The starting design is an 86-residue minibinder that rests its third and fourth helices against a DUF2267 domain-containing protein from Kitasatospora.

Target sequence: MGVNTVDYPAFLASVRTAGGYEDNQGADQAVRTVLGVLGERLGAGSAENLAAQLPEPAAEYAVPEDDQQAAGWGIEEFLTRLADLGDTTVDEAAIDASAVLGTVAESIDGGELNAVLSRLPTGYADYFGHPELA

Starting design: LFEEIEEFLRRRMPDVSDEDFEEMIRALREEAEEGSGSLSSFVRIYQVFRAHVRRIAAAGELGEEEVRRLAAEFASFLVERYRRLA

Predicted complex (target, then binder):
């Protein structure tokens, strides 16, 4: 088992099914958009810890470009930023977030999931498929 | 919830054949009856909807613009209901 125990085709297939995307390109764009904004939300250190458990290119999408400090966004602002970046409605962004973050939650160990959720305010856990952990 | 879903879609899909529409509705009813009002339950309903709409469009019963509009409108319909429960 390597650093990335889930290969990207399998990760992407799960996202594609969860979000109802017609092809892999659409699913990949959703992964890139959601993980990019999540990485900025988490900040460089936390994002790098998460990325260590994701396959490439998802790992690369999740890491901010520079050593940015964590943002303070609640779930509503997070979804607005996803919608802007992806050129979608906020409601479509909610579907994208659920599809991608739910797959992330299934792909990483429980310790890392708890670490990620501990850094996020109420509202995010439902998108990871774990409303009980908020 | 399911009665609202059927009404919403019936009003917006008048050109889809009765056979294809009823097949989609049957699948959505089954999914909605298993659901719990959680976000994941609404997303699963959306997944079933998208799979059927893809097939209906491939059969020539919906155009690409109709599919895009339906997808956006149904996403909004479902997410609004999730937010009322949250």
């Amino acid at each position: 088992m390597g650093v990335n125990t889930v290969d990207y085709p399998a990760f992407l297939a799960s996202v594609r099914t969860a979000g109802g995307y017609e092809d892999n390109q659409g699913a990949d764009q959703a992964v890139r958009t959601v993980l990019g904004v999540l990485g900025e939300r988490l900040g460089a250190g936390s994002a790098e810890n998460l990325a260590a458990q994701l396959p490439e290119p998802a790992a690369e999408y999740a890491v901010p470009e520079d050593d940015q400090q964590a943002a303070g966004w609640g779930i509503e602002e997070f979804l607005t930023r996803l919608a802007d970046l992806g050129d979608t409605t906020v409601d479509e962004a909610a579907i994208d977030a659920s599809a991608v973050l739910g797959t992330v939650a299934e792909s990483i160990d429980g310790g890392e999931l708890n670490a990620v959720l501990s850094r996020l305010p109420t509202g995010y856990a439902d998108y990871f498929g774990h409303p009980e952990l908020a | 919830l399911f009665e609202e879903i059927e009404e919403f879609l019936r009003r917006r899909m008048p050109d889809v054949s009765d056979e294809d529409f009823e097949e989609m509705i049957r699948a959505l009813r089954e999914e909605a009856e298993e659901g719990s009002g959680s976000l994941s339950s609404f997303v699963r309903i959306y997944q079933v909807f998208r799979a059927h709409v893809r097939r209906i469009a491939a059969a020539g019963e919906l155009g690409e613009e109709e599919v895009r509009r339906l997808a956006a409108e149904f996403a909004s319909f479902l997410v609004e209901r999730y937010r009322r429960l949250a």

On binder helix 3, L39 packs against target S98, D126 and Y127, and Y46 against I95. Binder Q47 hydrogen-bonds to the target backbone at T17 and A18, and R54 does so at G20, while R50 forms a salt bridge with target E22. Helix 4 crosses target D91, which accepts a hydrogen bond from binder S76, pairs with R83 and lies close to the like-charged E80. Binder V79 covers target D91 and A94, and Y82 hydrogen-bonds to D126.

All structures and effects on binding described here are computed rather than measured. Each design is compared with its parent, the best design up to that point.

## Design 1: L39Y, Y46F, A72I

Together, L39Y, Y46F and A72I are predicted to be strongly deleterious. The parent's L39 and Y46 pack on the target and its A72 grazes target E92, but the variant has no reliably modelled binding mode. Tyrosine may crowd the leucine's site, although no single mutation can be blamed.

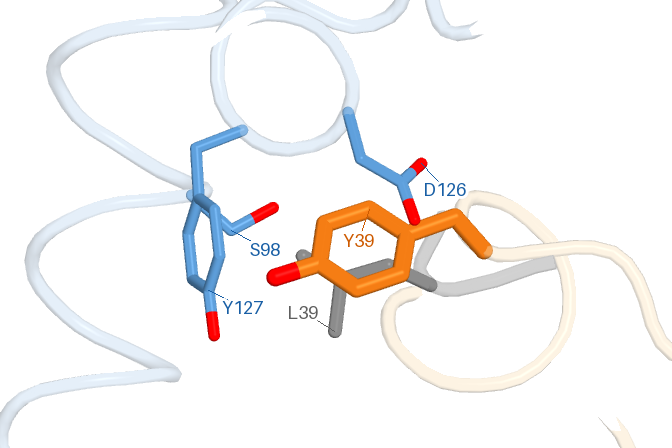
L39Y overlaid on the parent's pose near target S98, D126 and Y127, with the old side chain gray, the new one orange and target residues blue. Each close-up shows one of several predicted models, with close polar atoms joined by dashes; the text counts only contacts that most of the models share.

## Design 2: A72Q

With A72Q, predicted affinity rises. Alanine on helix 4 scarcely reaches target E92, whereas glutamine packs against it. A longer, uncharged polar side chain plausibly adds contact while suiting the acidic surroundings. This design becomes the parent.

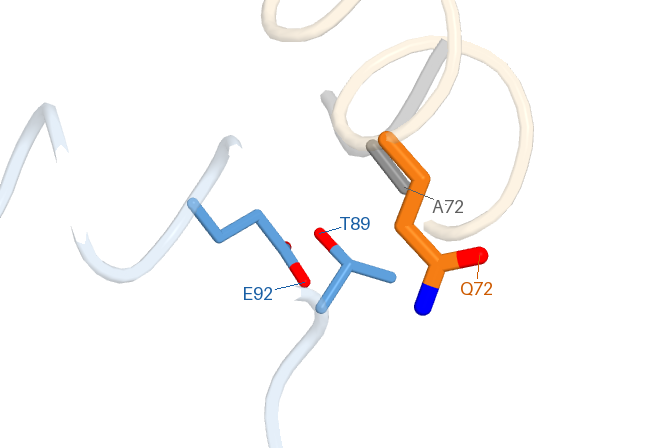
A72Q beside target T89 and E92.

## Design 3: L39F, Q72N, R83K

Predicted affinity falls sharply when L39F, Q72N and R83K are combined. The mutations enlarge residue 39 and shorten the side chains that reach target E92 and D91. Since the complex cannot be modelled with confidence, the fate of each contact is unknown.

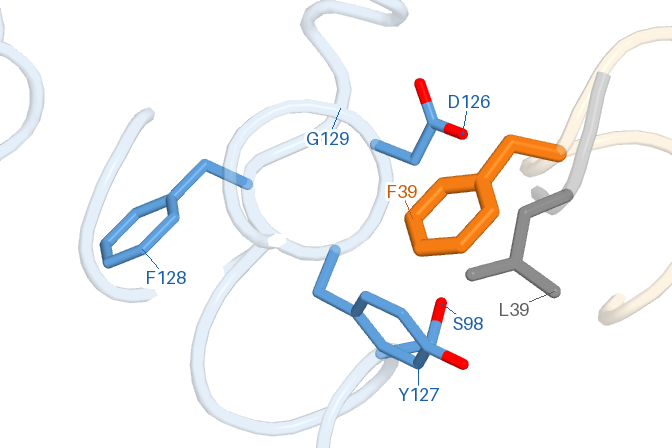
L39F overlaid on the parent's pose, with target S98 and D126 to G129.

## Design 4: R54P, A75L

The pair R54P and A75L is predicted to be highly deleterious, and no dependable pose emerges. Proline cannot keep the arginine's hydrogen bond to target G20 and may distort helix 3. Leucine adds bulk where alanine just brushes target D91, E92 and I95. Either could be responsible.

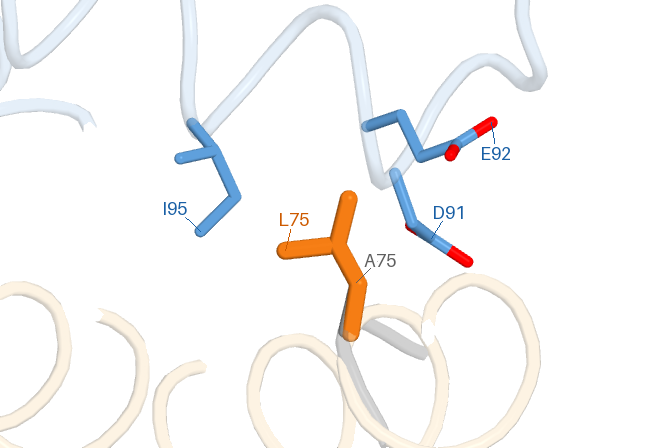
A75L overlaid on the parent's pose, facing target D91, E92 and I95.

## Design 5: S76D

S76D lowers predicted affinity. Aspartate still packs on target D91, but serine's hydrogen bond gives way to a close approach of negative charges. That repulsion probably outweighs the packing gained between binder A75 and target E92.

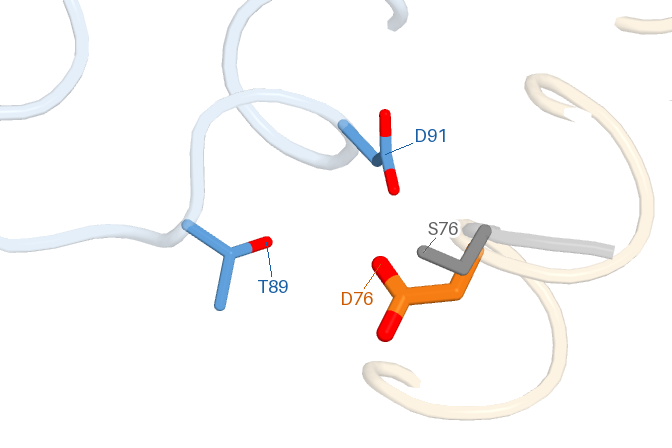
S76D next to target T89 and D91.

## Design 6: R54I

R54I is predicted to be deleterious. Arginine donates a hydrogen bond to the backbone of target G20, whereas isoleucine simply packs on E22. A branched hydrocarbon seems a poor partner for this polar loop.

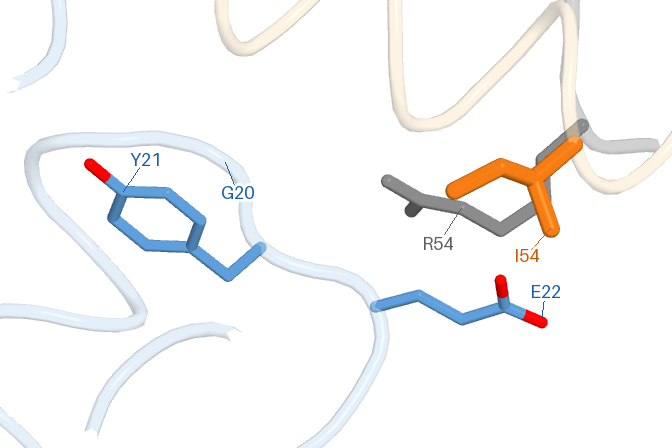
R54I against target G20, Y21 and E22.

## Design 7: A71R

Predicted affinity rises on introducing A71R. Alanine at this helix 4 position has no lasting contact with the target, but arginine reaches E22 and forms a salt bridge, the likely source of the gain. R71 joins Q72 in the new parent.

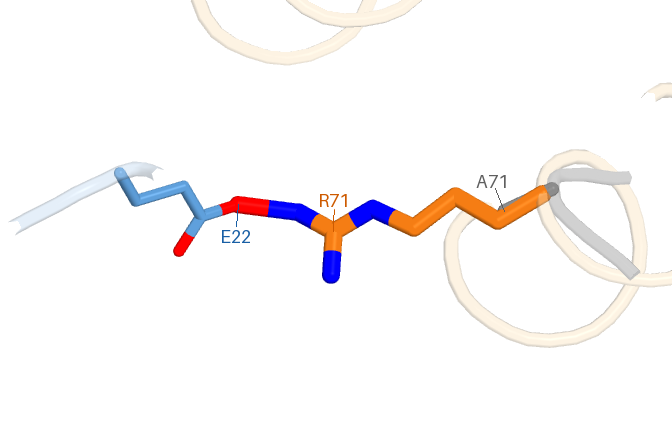
A71R with target E22.

## Design 8: L39F, Q47F, R54Y

L39F, Q47F and R54Y together bring a large fall in predicted affinity. Binder F39 touches target A94 but leaves D126, and F47 spreads from G20 onto A18, G19, I95 and A99. Y54 packs on target E22, as R54 does in the current parent. However, binder R50 loses its packing and backbone hydrogen bond at target G20, and R71 loses its salt bridge. The broader aromatic packing appears not to repay these polar losses.

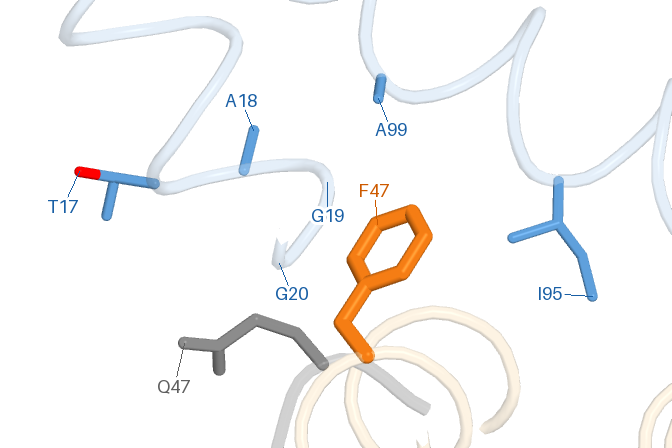
Q47F among target T17 to G20, I95 and A99.

## Design 9: Y82V

On its own, Y82V is predicted to be severely deleterious. Tyrosine on helix 4 both packs on target D126 and hydrogen-bonds to it, and with valine the binder can no longer be placed confidently. The short side chain presumably cannot span the gap, and its branching is also less favorable in a helix.

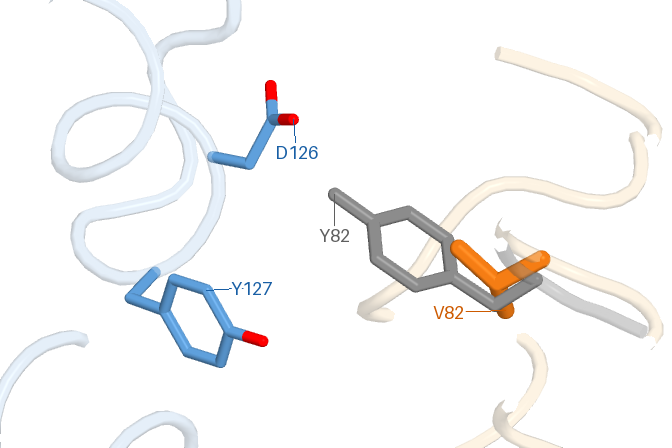
Y82V near target D126 and Y127.

## Design 10: L39Q, R71T

Combining L39Q with R71T causes predicted affinity to fall steeply. Glutamine puts a polar group where leucine packs on target S98, D126 and Y127, and threonine lacks the charge to pair with E22. The resulting pose is uncertain, and the two effects cannot be separated.

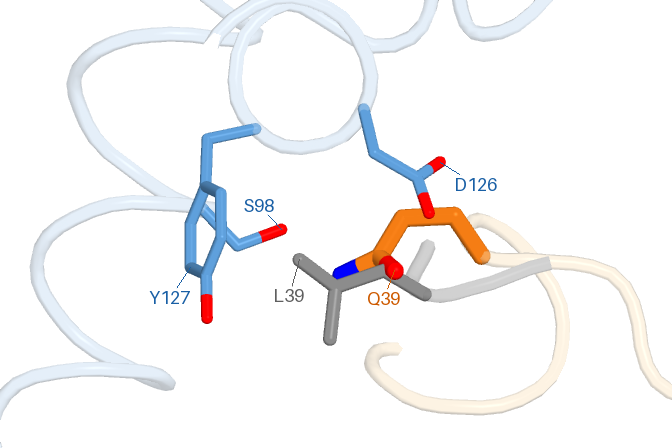
L39Q overlaid on the parent's pose, beside target S98, D126 and Y127.

## Design 11: R50Y, R54H

R50Y with R54H is predicted to be markedly deleterious. Y50 keeps the packing on target G20 but loses the backbone hydrogen bond, and H54 makes no persistent contact where arginine touched E22. Binder Q47 gains packing on target A18, which apparently does little to offset removing both arginines from an acidic site.

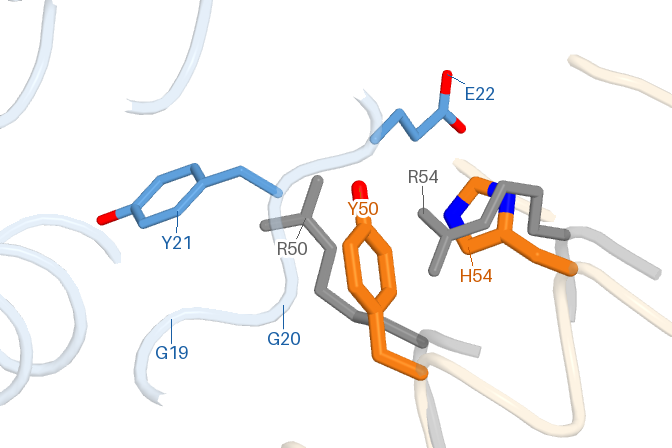
R50Y and R54H along target G19 to E22.

## Design 12: R54S, V79M

R54S and V79M are jointly predicted to be beneficial. Serine keeps the packing on target E22 and adds a hydrogen bond, while methionine retains valine's contacts with D91 and A94 but not I95. Elsewhere, binder V43, R50 and A75 gain packing on target S98, Y21 and D91, respectively, and Y82 loses its packing on D126. The interface seems to settle differently, and neither mutation can take sole credit. Both pass into the parent.

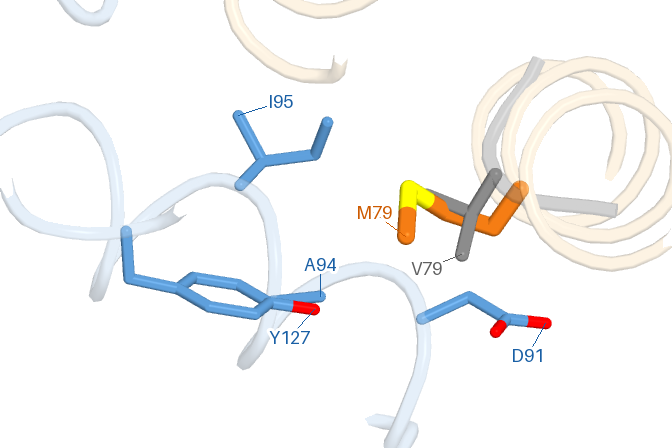
V79M with target D91, A94, I95 and Y127.

## Design 13: I25M, A51V

Predicted affinity rises with I25M and A51V. Residue 25, on helix 2, has no stable target contact before or after, and residue 51, on helix 3, only skims target G20 in either form. The contacts do not explain the gain. Both mutations are carried forward.

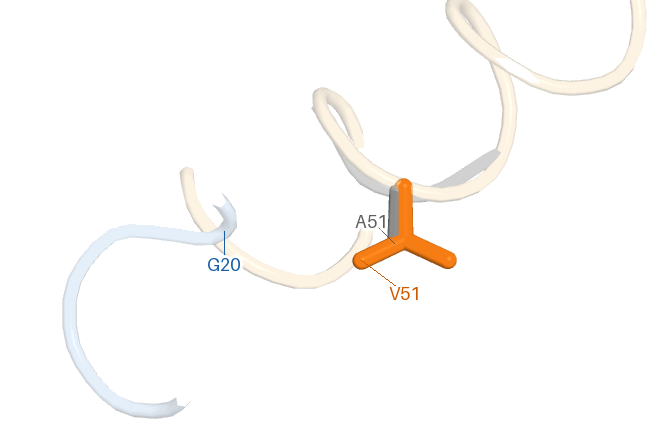
A51V near target G20.

## Design 14: A57K

A57K is predicted to be essentially neutral. Lysine on helix 3 forms a salt bridge with target E22, which alanine did not reach, but binder S54 loses its hydrogen bond to the same glutamate. One interaction seems merely to replace the other, and the parent is unchanged.

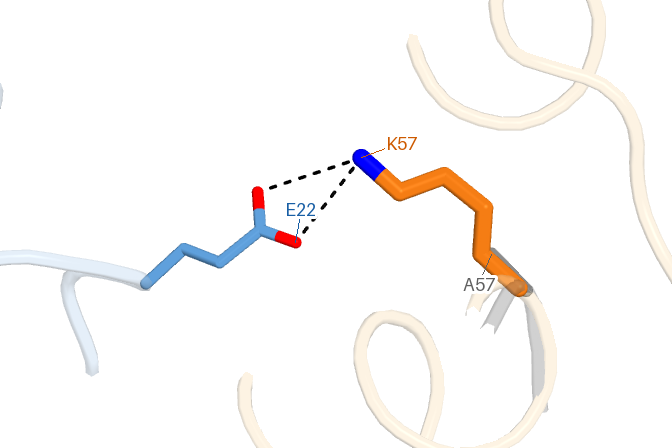
A57K with target E22.

## Design 15: L39F

Made alone, L39F sharply lowers predicted affinity. Phenylalanine keeps the current parent's contacts with target D126 and Y127 and adds S98. Binder Y46 and R71 gain polar contacts with target E92, and R50 with D96. Meanwhile, binder V43 and Q47 lose packing on target I95 and G19, and S54 loses its hydrogen bond to E22.

These exchanges do not readily explain so large a fall, though the ring may shift helix 3 unfavorably. The result suggests that L39F also contributes to the losses in designs 3 and 8.

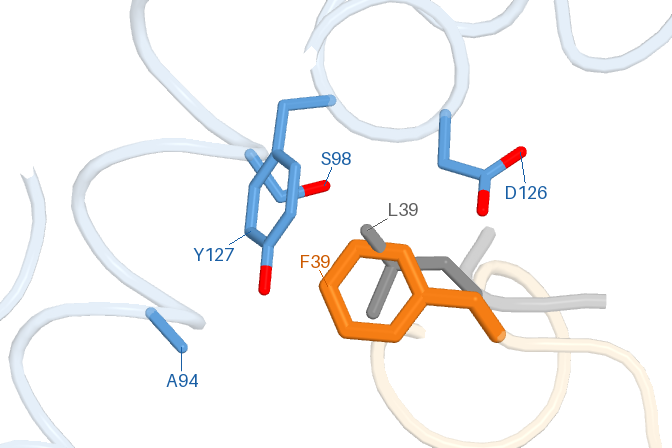
L39F among target A94, S98, D126 and Y127.

## Design 16: P14R, Y46A, Y82W

The combination of P14R, Y46A and Y82W is predicted to be beneficial. Loop residue 14 makes no sustained target contact in either form. A46 still packs on target I95, and W82 packs on D126 in place of tyrosine's hydrogen bond.

Binder R50 leaves target Y21 to pack on I95 and form salt bridges with E92 and D96, while R71 loses its bridge to E22. Removing the ring at 46 may give R50 room, but no design isolates that effect. All three mutations are kept.

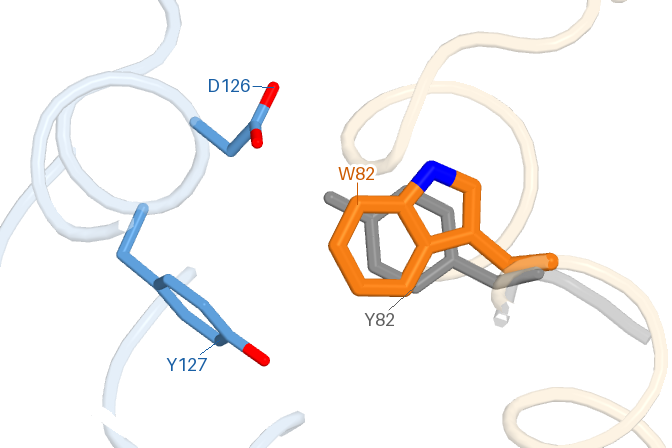
Y82W beside target D126 and Y127.

## The final design and the target's preferences

Design 16 is the best overall, with a confidently modelled interface and predicted affinity far above that of the start. It carries P14R, I25M, Y46A, A51V, R54S, A71R, A72Q, V79M and Y82W.

Final design: LFEEIEEFLRRRMRDVSDEDFEEMMRALREEAEEGSGSLSSFVRIAQVFRVHVSRIAAAGELGEEEVRRLRQEFASFLMERWRRLA

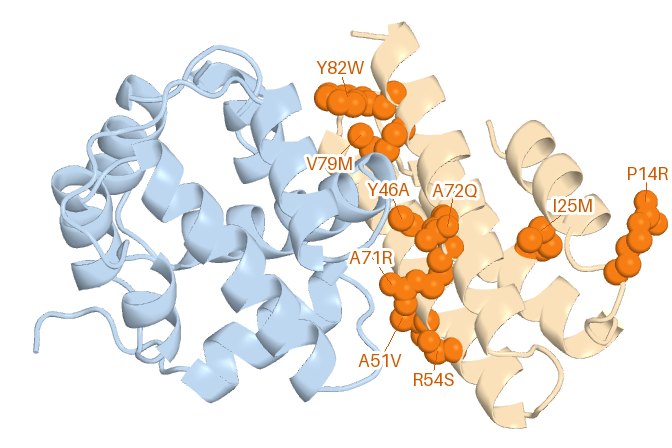
The final complex, with the target pale blue, the binder pale orange and side chains that differ from the start as orange spheres.

The predictions favor positive and neutral polar side chains against the target's acidic residues. In the final model, binder R50 pairs with target E92 and D96, R71 with E92, and R83 with D91. Binder Q72 packs on target T89 and E92, and S76 hydrogen-bonds to D91. Toward the target's loop, Q47 and R50 bond to the backbone at T17 and G19, and the small polar S54 rests on E22.

Modest nonpolar side chains supply much of the remaining packing, with binder V43 and A46 on target I95, A75 on D91 and E92, and M79 on D91 and A94. Near target D126, the models favor leucine at binder position 39, since every design replacing it fares far worse. At 82 they accept a large aromatic residue, whether tyrosine or tryptophan.

The clearest changes to avoid are phenylalanine at 39, valine at 82, aspartate at 76 and isoleucine at 54, each predicted to be deleterious alone. Aromatic residues at 47 and 50, proline at 54 and leucine at 75 are suspect, but appear only in combinations. Added charge is favored where it supplies a new interaction, and is predicted to gain little where it displaces an existing one.